Client: Which surface does this nanobody cover on its target, the bacterial regulatory protein RecX?

The target is: MLEERKKLKAKAIRLLSRREYSTSNLKKKLLDYGHSFSPEVSLETVESVIDELKSNGWLSDARAVESLINQKISRCGMIKLRVELNKLEVEHELIENYLRKIKSSEYQRAFELLIKRYKHAPIKQKEIISQKNFLMRRGFDFDICKRAVDDRSNQMDEKLLNE

The starting binder is: EVQLQASGGGLVQAGGSLRLSCAASRSIPNVLIEGWYRQAPGKQRELVASILYDGDTEYPDSVKGRFAISRDNAENTVYLQMNSLKPEDTAVYYCNTALLGGKDFWGQGTQVTVSS

Predicted starting complex, target first:
């Protein structure tokens, strides 16, 4: 119905004014919302709203990927970023293209996260293991975790950067 | 950057009317949605009117039929016409202009007080 479509569009616009969404995730939200006020809301009506928003430039899978990366890149390694990006249900190659652009900064990001979280370099083996586990839980690659913690354990300057 | 100036508030008796204005300091491109919110003491800020990029409007049930939002693009101004005012409408009213992806602008607020 025309009134149902109007409600769906208003909801979609409200959501998009707060953050970027993938096409798949916004469609799911609109279906759930539509069924809360009318169980007869059709998929075709929701897709009509989605198509309008895409044609006007308000909805973009690429922007959703980029926005999620920007939101999480300072706290997450490549493994966790991929897991979070897969939740957007966008094309696999789109995700991989963006991840390739940020892979080279993973070590520096891991090292800076250690400095922010732990005031002192690890001295005892238990501290080294704990800090490696902290990075692993944030989805940093194992090699990155090992390098970042080992470099800090060797009493290197906290600003040591590989050029 | 863009400044939003909210005005038109004041003291009015129950059943009365007020028109609020929200003037932007310059034209804002690519506006997705504009709206009016209100916040009474001790309560959370709530939406009372919105106007979408294509002119469609939305209102919560608490004000539907009494409030009307409109836009004048030539004046870079959004209005809220408030009719049949009730003491429950007493609040500071804020305007908001939102762009894609969470970027928005807020006016400073204008006090509306409805006496019984």

Consultant: It covers a helix face mixing basic and hydrophobic side chains, plus nearby loops that present a tryptophan. All structures and outcomes here are computed, not measured.

Client: The first trial is A98T, in the binder's CDR3, where alanine only grazes RecX S17. Would that be an affinity-maturing change?

Consultant: No, predicted affinity erodes, so the starting design remains the incumbent, our best so far. Threonine does pack against S17, and the contacts don't explain the loss.

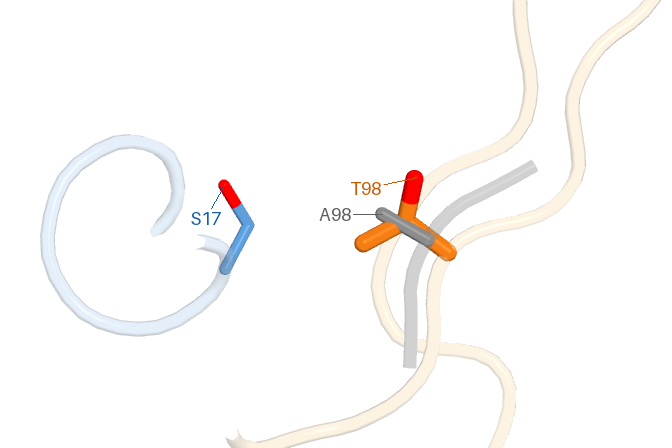
A98T beside RecX S17, with the old side chain gray, the new one orange and target residues blue. These views use one predicted model apiece and draw its polar contacts as dashes; the text goes by what most predictions agree on, which may be fewer bonds.

Client: In CDR1, L32 contacts RecX I13, L16, S17 and W58. In CDR2, Y53 contacts RecX I13 and W58 and hydrogen-bonds to its E52 and N56. Explain what L32I+Y53V does to binding.

Consultant: It enhances predicted binding and becomes the incumbent. I32 keeps S17 and W58, and V53 keeps W58. Binder I33 gains RecX R14 and S17. Binder D54 settles against RecX K9 and escapes the like charge of E52, while binder D56 loses its K9 salt bridge. This repacking may outweigh the lost bonds, though neither change can be credited alone.

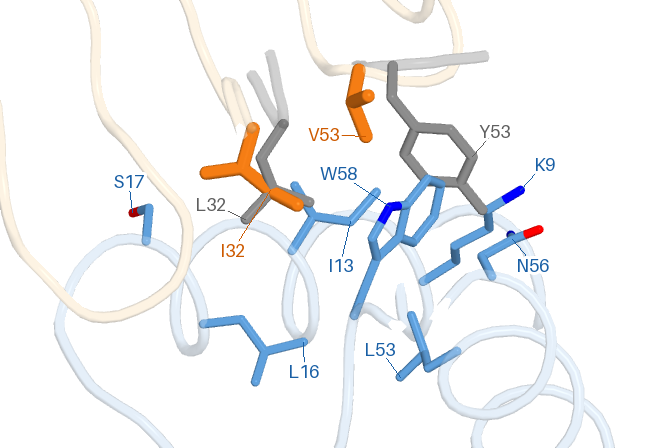
L32I+Y53V near RecX I13, L16, S17, N56 and W58.

Client: CDR3's G102 makes a backbone-to-backbone hydrogen bond with RecX S17. Is G102S predicted to be the better binder?

Consultant: No, it is predicted far worse, with no reliable binding mode. That bond probably needs the close approach or unusual backbone angles that glycine permits.

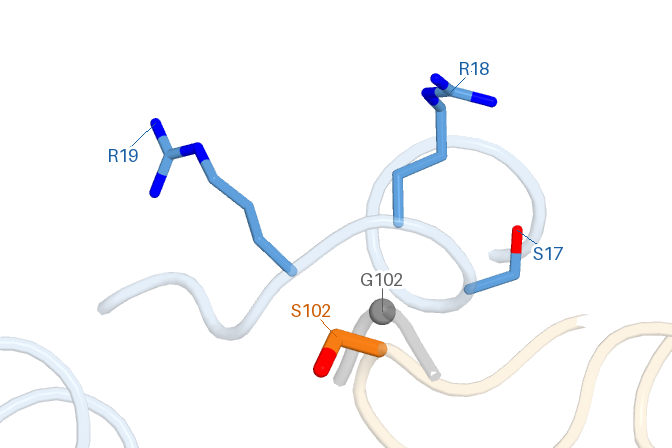
G102S near RecX S17, R18 and R19.

Client: L100K+G102Y replaces that glycine and the CDR3 leucine resting on RecX W58. Does it enhance binding?

Consultant: No, modelled binding drops sharply, and no convincing complex emerges. Losing G102 may be enough, though putting a charge against tryptophan could also cost.

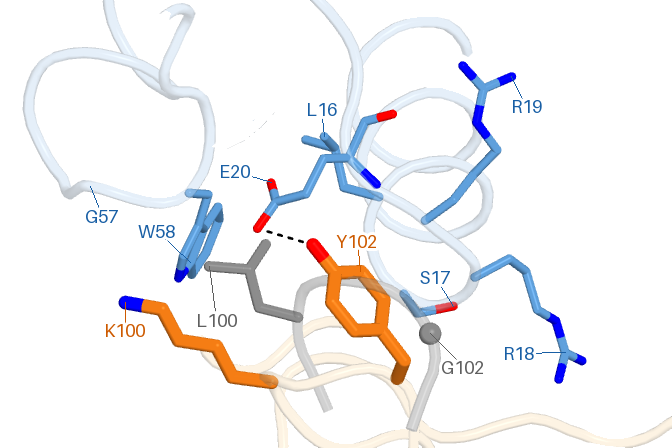
L100K+G102Y near RecX L16 through E20 and W58.

Client: Would L100I alone, at that same W58 contact, mature affinity?

Consultant: Yes, predicted affinity improves, making this the incumbent. I100 still meets W58, while binder I32 shifts from RecX W58 to L16. Isoleucine stays hydrophobic but branches nearer the backbone, which may seat the loop better.

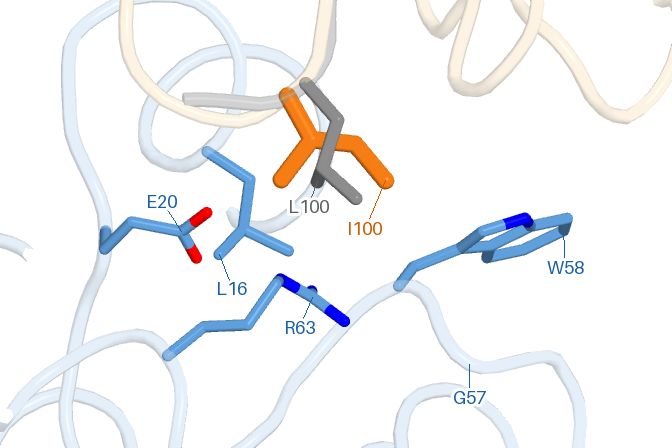
L100I among RecX L16, E20, W58 and R63.

Client: I100 lies on RecX W58, and neighbouring G101 bonds backbone to backbone with RecX L16. What does I100V+G101L do to binding?

Consultant: It severely impairs predicted binding, leaving the binder's placement uncertain. Leucine may obstruct the backbone pairing, but valine's share can't be separated.

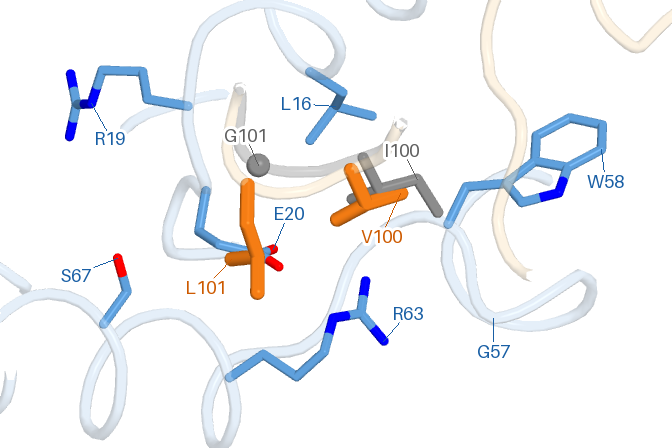
I100V+G101L laid onto the incumbent's pose, near RecX L16, E20 and W58.

Client: D54E+G101R+G102E alters CDR2's salt bridge to RecX K9 and the glycines bonded to its L16 and S17. Is this the better binder?

Consultant: No, it is predicted much worse and finds no dependable pose. D54E preserves the charge, so I suspect the long side chains replacing the glycines.

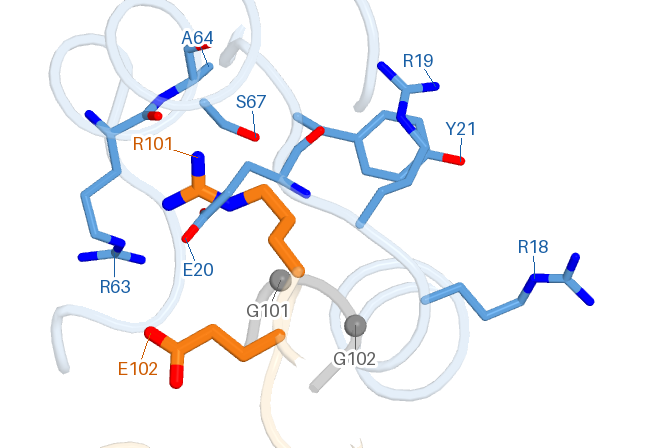
G101R+G102E overlaid on the incumbent's pose, near RecX R18, R19, E20 and R63.

Client: I33 contacts RecX I13, R14 and S17, CDR3's L99 brushes its L16 and S17, and G101 bonds to L16. Does I33H+L99I+G101T enhance binding?

Consultant: No, expected binding falls steeply, with no trustworthy contacts to read. Polar histidine may pack poorly and threonine may distort the glycine pair, but the effects are entangled.

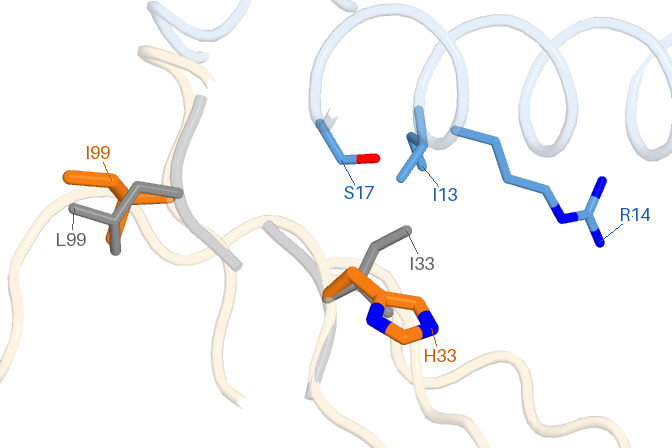
I33H+L99I laid onto the incumbent's pose, facing RecX I13, R14 and S17.

Client: CDR1's P29 has no lasting target contact, while I100 meets RecX W58. Would P29S+I100L count as affinity maturation?

Consultant: No, computed affinity declines. L100 keeps W58, and binder I32 moves back from RecX L16 to W58. Reversing the earlier isoleucine gain could explain this, leaving serine's effect unknown.

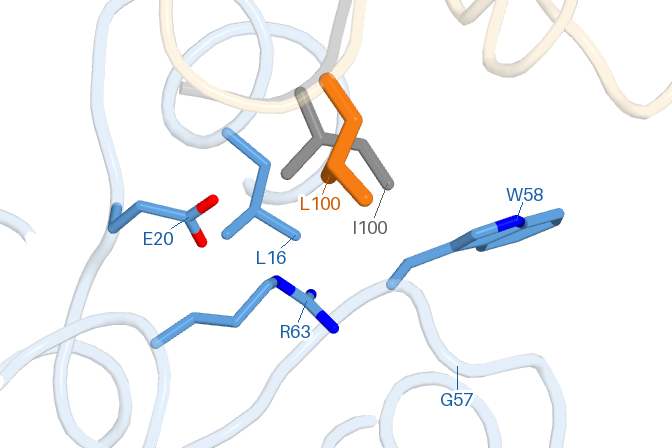
I100L among RecX L16, E20, W58 and R63.

Client: The binder's E58, in CDR2, forms a salt bridge with RecX R14, and G102 bonds to RecX S17. Explain what E58Q+G102Y does.

Consultant: It greatly weakens predicted binding, and no clear docking arrangement remains. Glutamine gives up the charge pairing, although replacing G102 could suffice.

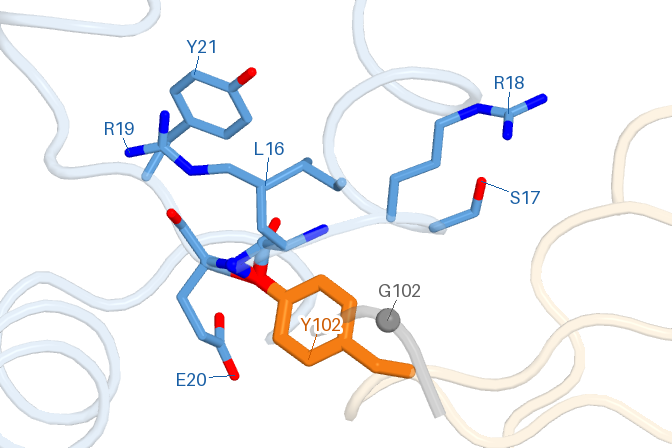
G102Y near RecX L16 through Y21.

Client: I33 sits against RecX I13, R14 and S17, V53 now against its I13 and W58, and L99 lightly against its L16 and S17. Is I33W+V53M+L99T predicted to bind better?

Consultant: No, it is predicted far worse, without a settled pose. Tryptophan may be too bulky against the helix, though any of these changes could contribute.

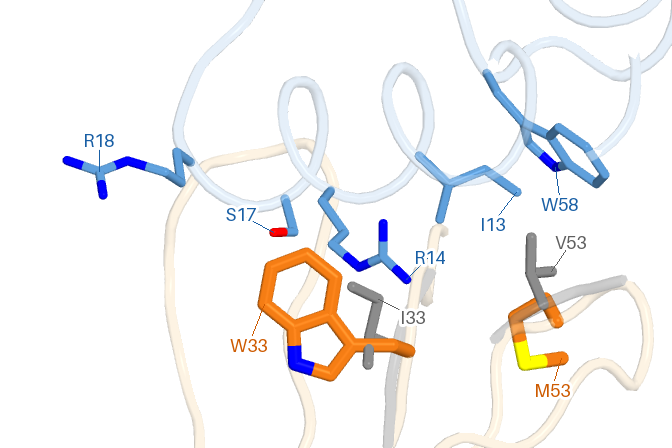
I33W+V53M overlaid on the incumbent's pose, near RecX I13, R14, S17 and W58.

Client: D54N+E58N+G101S changes the acids paired with RecX K9 and R14, and the glycine bonded to its L16. Does it enhance binding?

Consultant: No, modelled binding is greatly reduced, and the complex is uncertain. Neutral amides cannot form salt bridges, and even serine may disturb the backbone pairing.

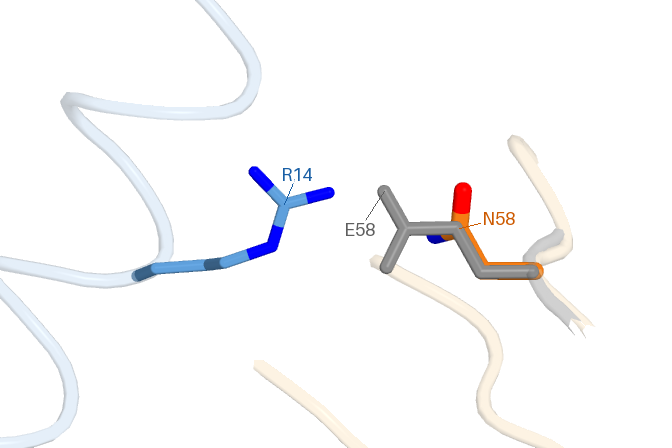
E58N laid onto the incumbent's pose, beside RecX R14.

Client: In the incumbent, I32 touches RecX I13, L16 and S17, I33 touches its I13, R14 and S17, and CDR2's D56 pairs with its K6. Would I32L+I33V+D56T mature affinity?

Consultant: Yes, predicted affinity rises, and this becomes the incumbent. L32 contacts RecX L16, S17 and W58, V33 keeps only S17, and T56 has no stable partner. Leucine beside a smaller valine may fit better, but contacts are mostly lost, so they don't readily explain the gain.

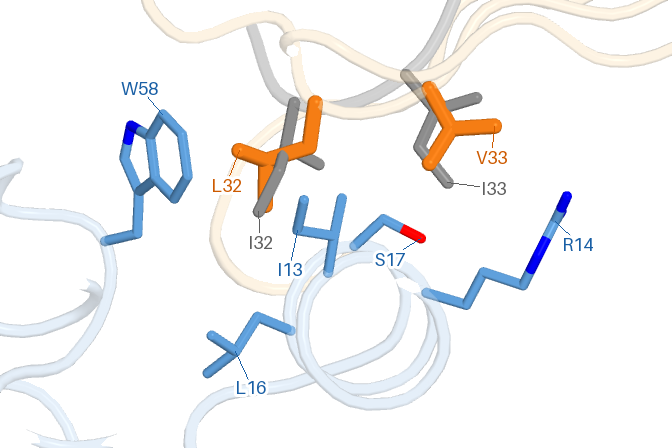
I32L+I33V facing RecX I13, R14, L16, S17 and W58.

Client: D54 packs and pairs charges with RecX K9, while I100 rests on RecX W58. How does D54Y+I100F affect binding?

Consultant: It badly impairs predicted binding, with no credible pose. Tyrosine removes the charge facing K9, and phenylalanine may overfill the space beside W58.

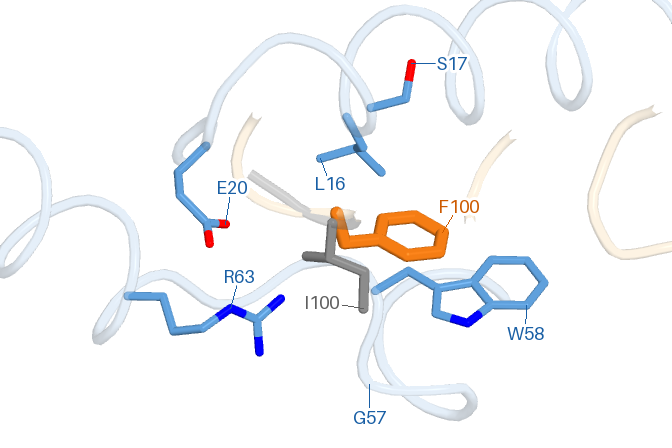
I100F overlaid on the incumbent's pose, near RecX L16, E20, W58 and R63.

Client: V53 contacts RecX I13 and W58, and L99 skims its L16 and S17. Is V53Y+L99G the better binder?

Consultant: No, it is predicted much worse. Y53 keeps that packing and regains hydrogen bonds to RecX E52 and N56, and G99 still skims the helix, but binder V33 loses S17. Perhaps L99 supports CDR3's shape, or tyrosine shifts the fit.

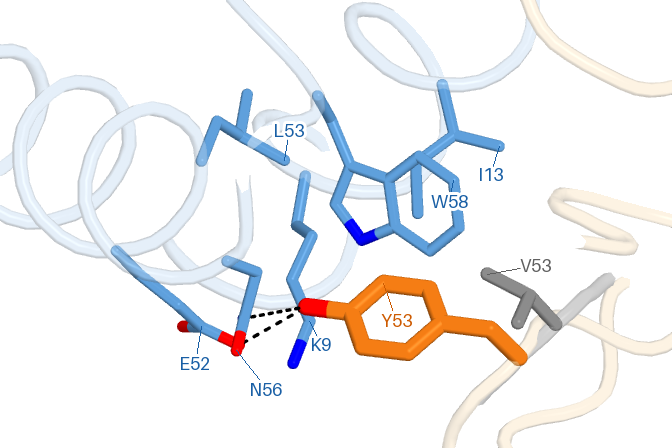
V53Y near RecX I13, E52, N56 and W58.

Client: V33 leans on RecX S17, A98 just reaches it, and G101 bonds to RecX L16. Does V33H+A98S+G101W enhance binding?

Consultant: No, computed binding falls heavily, and the binder can't be placed reliably. Tryptophan may disrupt a backbone geometry that needs glycine, and the polar replacements near S17 may add to the cost.

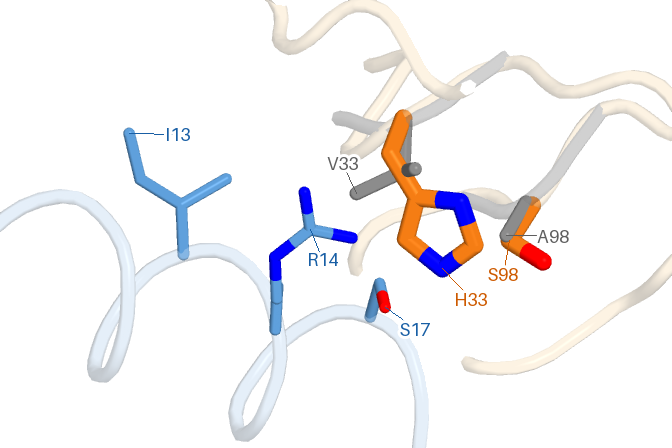
V33H+A98S laid onto the incumbent's pose, near RecX I13, R14 and S17.

Client: L32 covers RecX L16, S17 and W58, and I100 also meets W58. Would L32F+I100G be affinity-maturing?

Consultant: No, predicted affinity erodes sharply. F32 keeps those contacts and adds RecX I13, but G100 leaves W58 and only brushes L16 and S17, while binder V33 loses S17. The aromatic ring apparently cannot make up for the missing isoleucine, and may itself crowd V33.

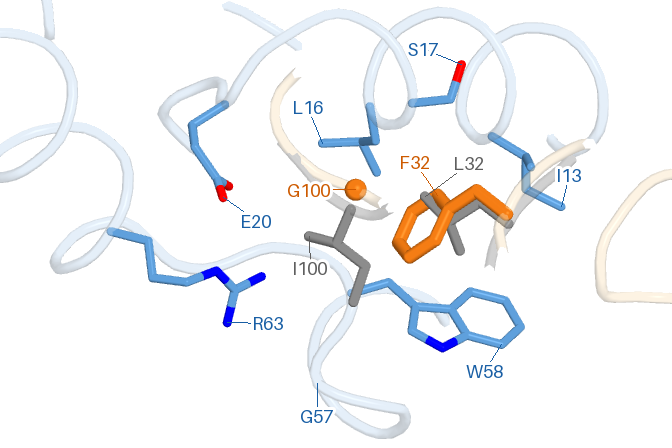
L32F+I100G near RecX I13, L16, S17 and W58.

Client: V33 touches RecX S17, and the glycines bond to its L16 and S17. Explain what V33A+G101Y+G102K does.

Consultant: It strongly impairs expected binding, leaving no well-defined complex. Large side chains probably prevent the backbone pairing, and alanine offers less packing.

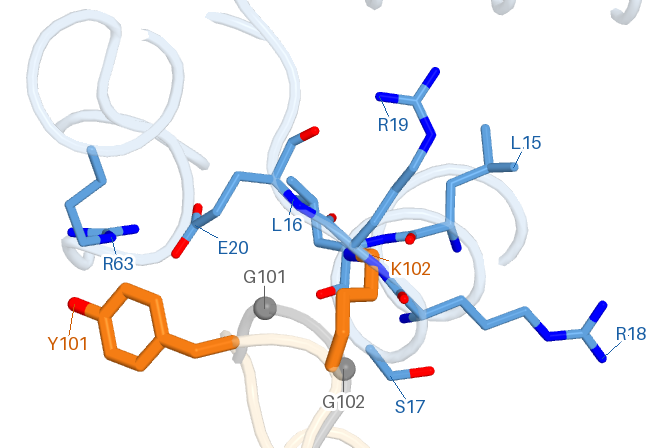
G101Y+G102K overlaid on the incumbent's pose, near RecX L15 through E20 and R63.

Client: Which design is best overall?

Consultant: The one carrying I33V+Y53V+D56T+L100I, with position 32 back at leucine. It is predicted to bind far better than the start, with a confidently modelled interface.

Its sequence is: EVQLQASGGGLVQAGGSLRLSCAASRSIPNVLVEGWYRQAPGKQRELVASILVDGTTEYPDSVKGRFAISRDNAENTVYLQMNSLKPEDTAVYYCNTALIGGKDFWGQGTQVTVSS

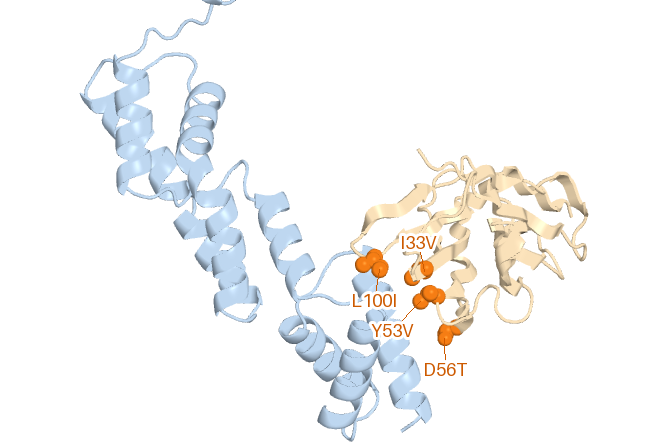
The final complex, with RecX pale blue, the binder pale orange and side chains differing from the start as orange spheres.

Client: So what does this target want from a binder?

Consultant: The predictions favor glycines at binder positions 101 and 102, bonded to the backbone of RecX L16 and S17. Every variant replacing either fares far worse, although only G102 is tested alone.

They also favor moderately sized aliphatic side chains over RecX I13, L16, S17 and W58, supplied by binder L32, V33, L52, V53 and I100. Among these, only the preference for isoleucine over leucine at 100 is isolated. The basic residues get polar partners: binder D54 pairs with RecX K9, while binder E58 pairs with RecX R14 and binder S50 hydrogen-bonds to it. Those acids look worth keeping, though they change only alongside other positions.

Avoid threonine at 98 and side chains on the glycine pair. Less certainly, since the evidence comes from combined changes, avoid aromatic bulk at 32, 33, 53 or 100, and avoid stripping 99 or 100 down to glycine. Extra contacts alone don't promise better predicted binding here.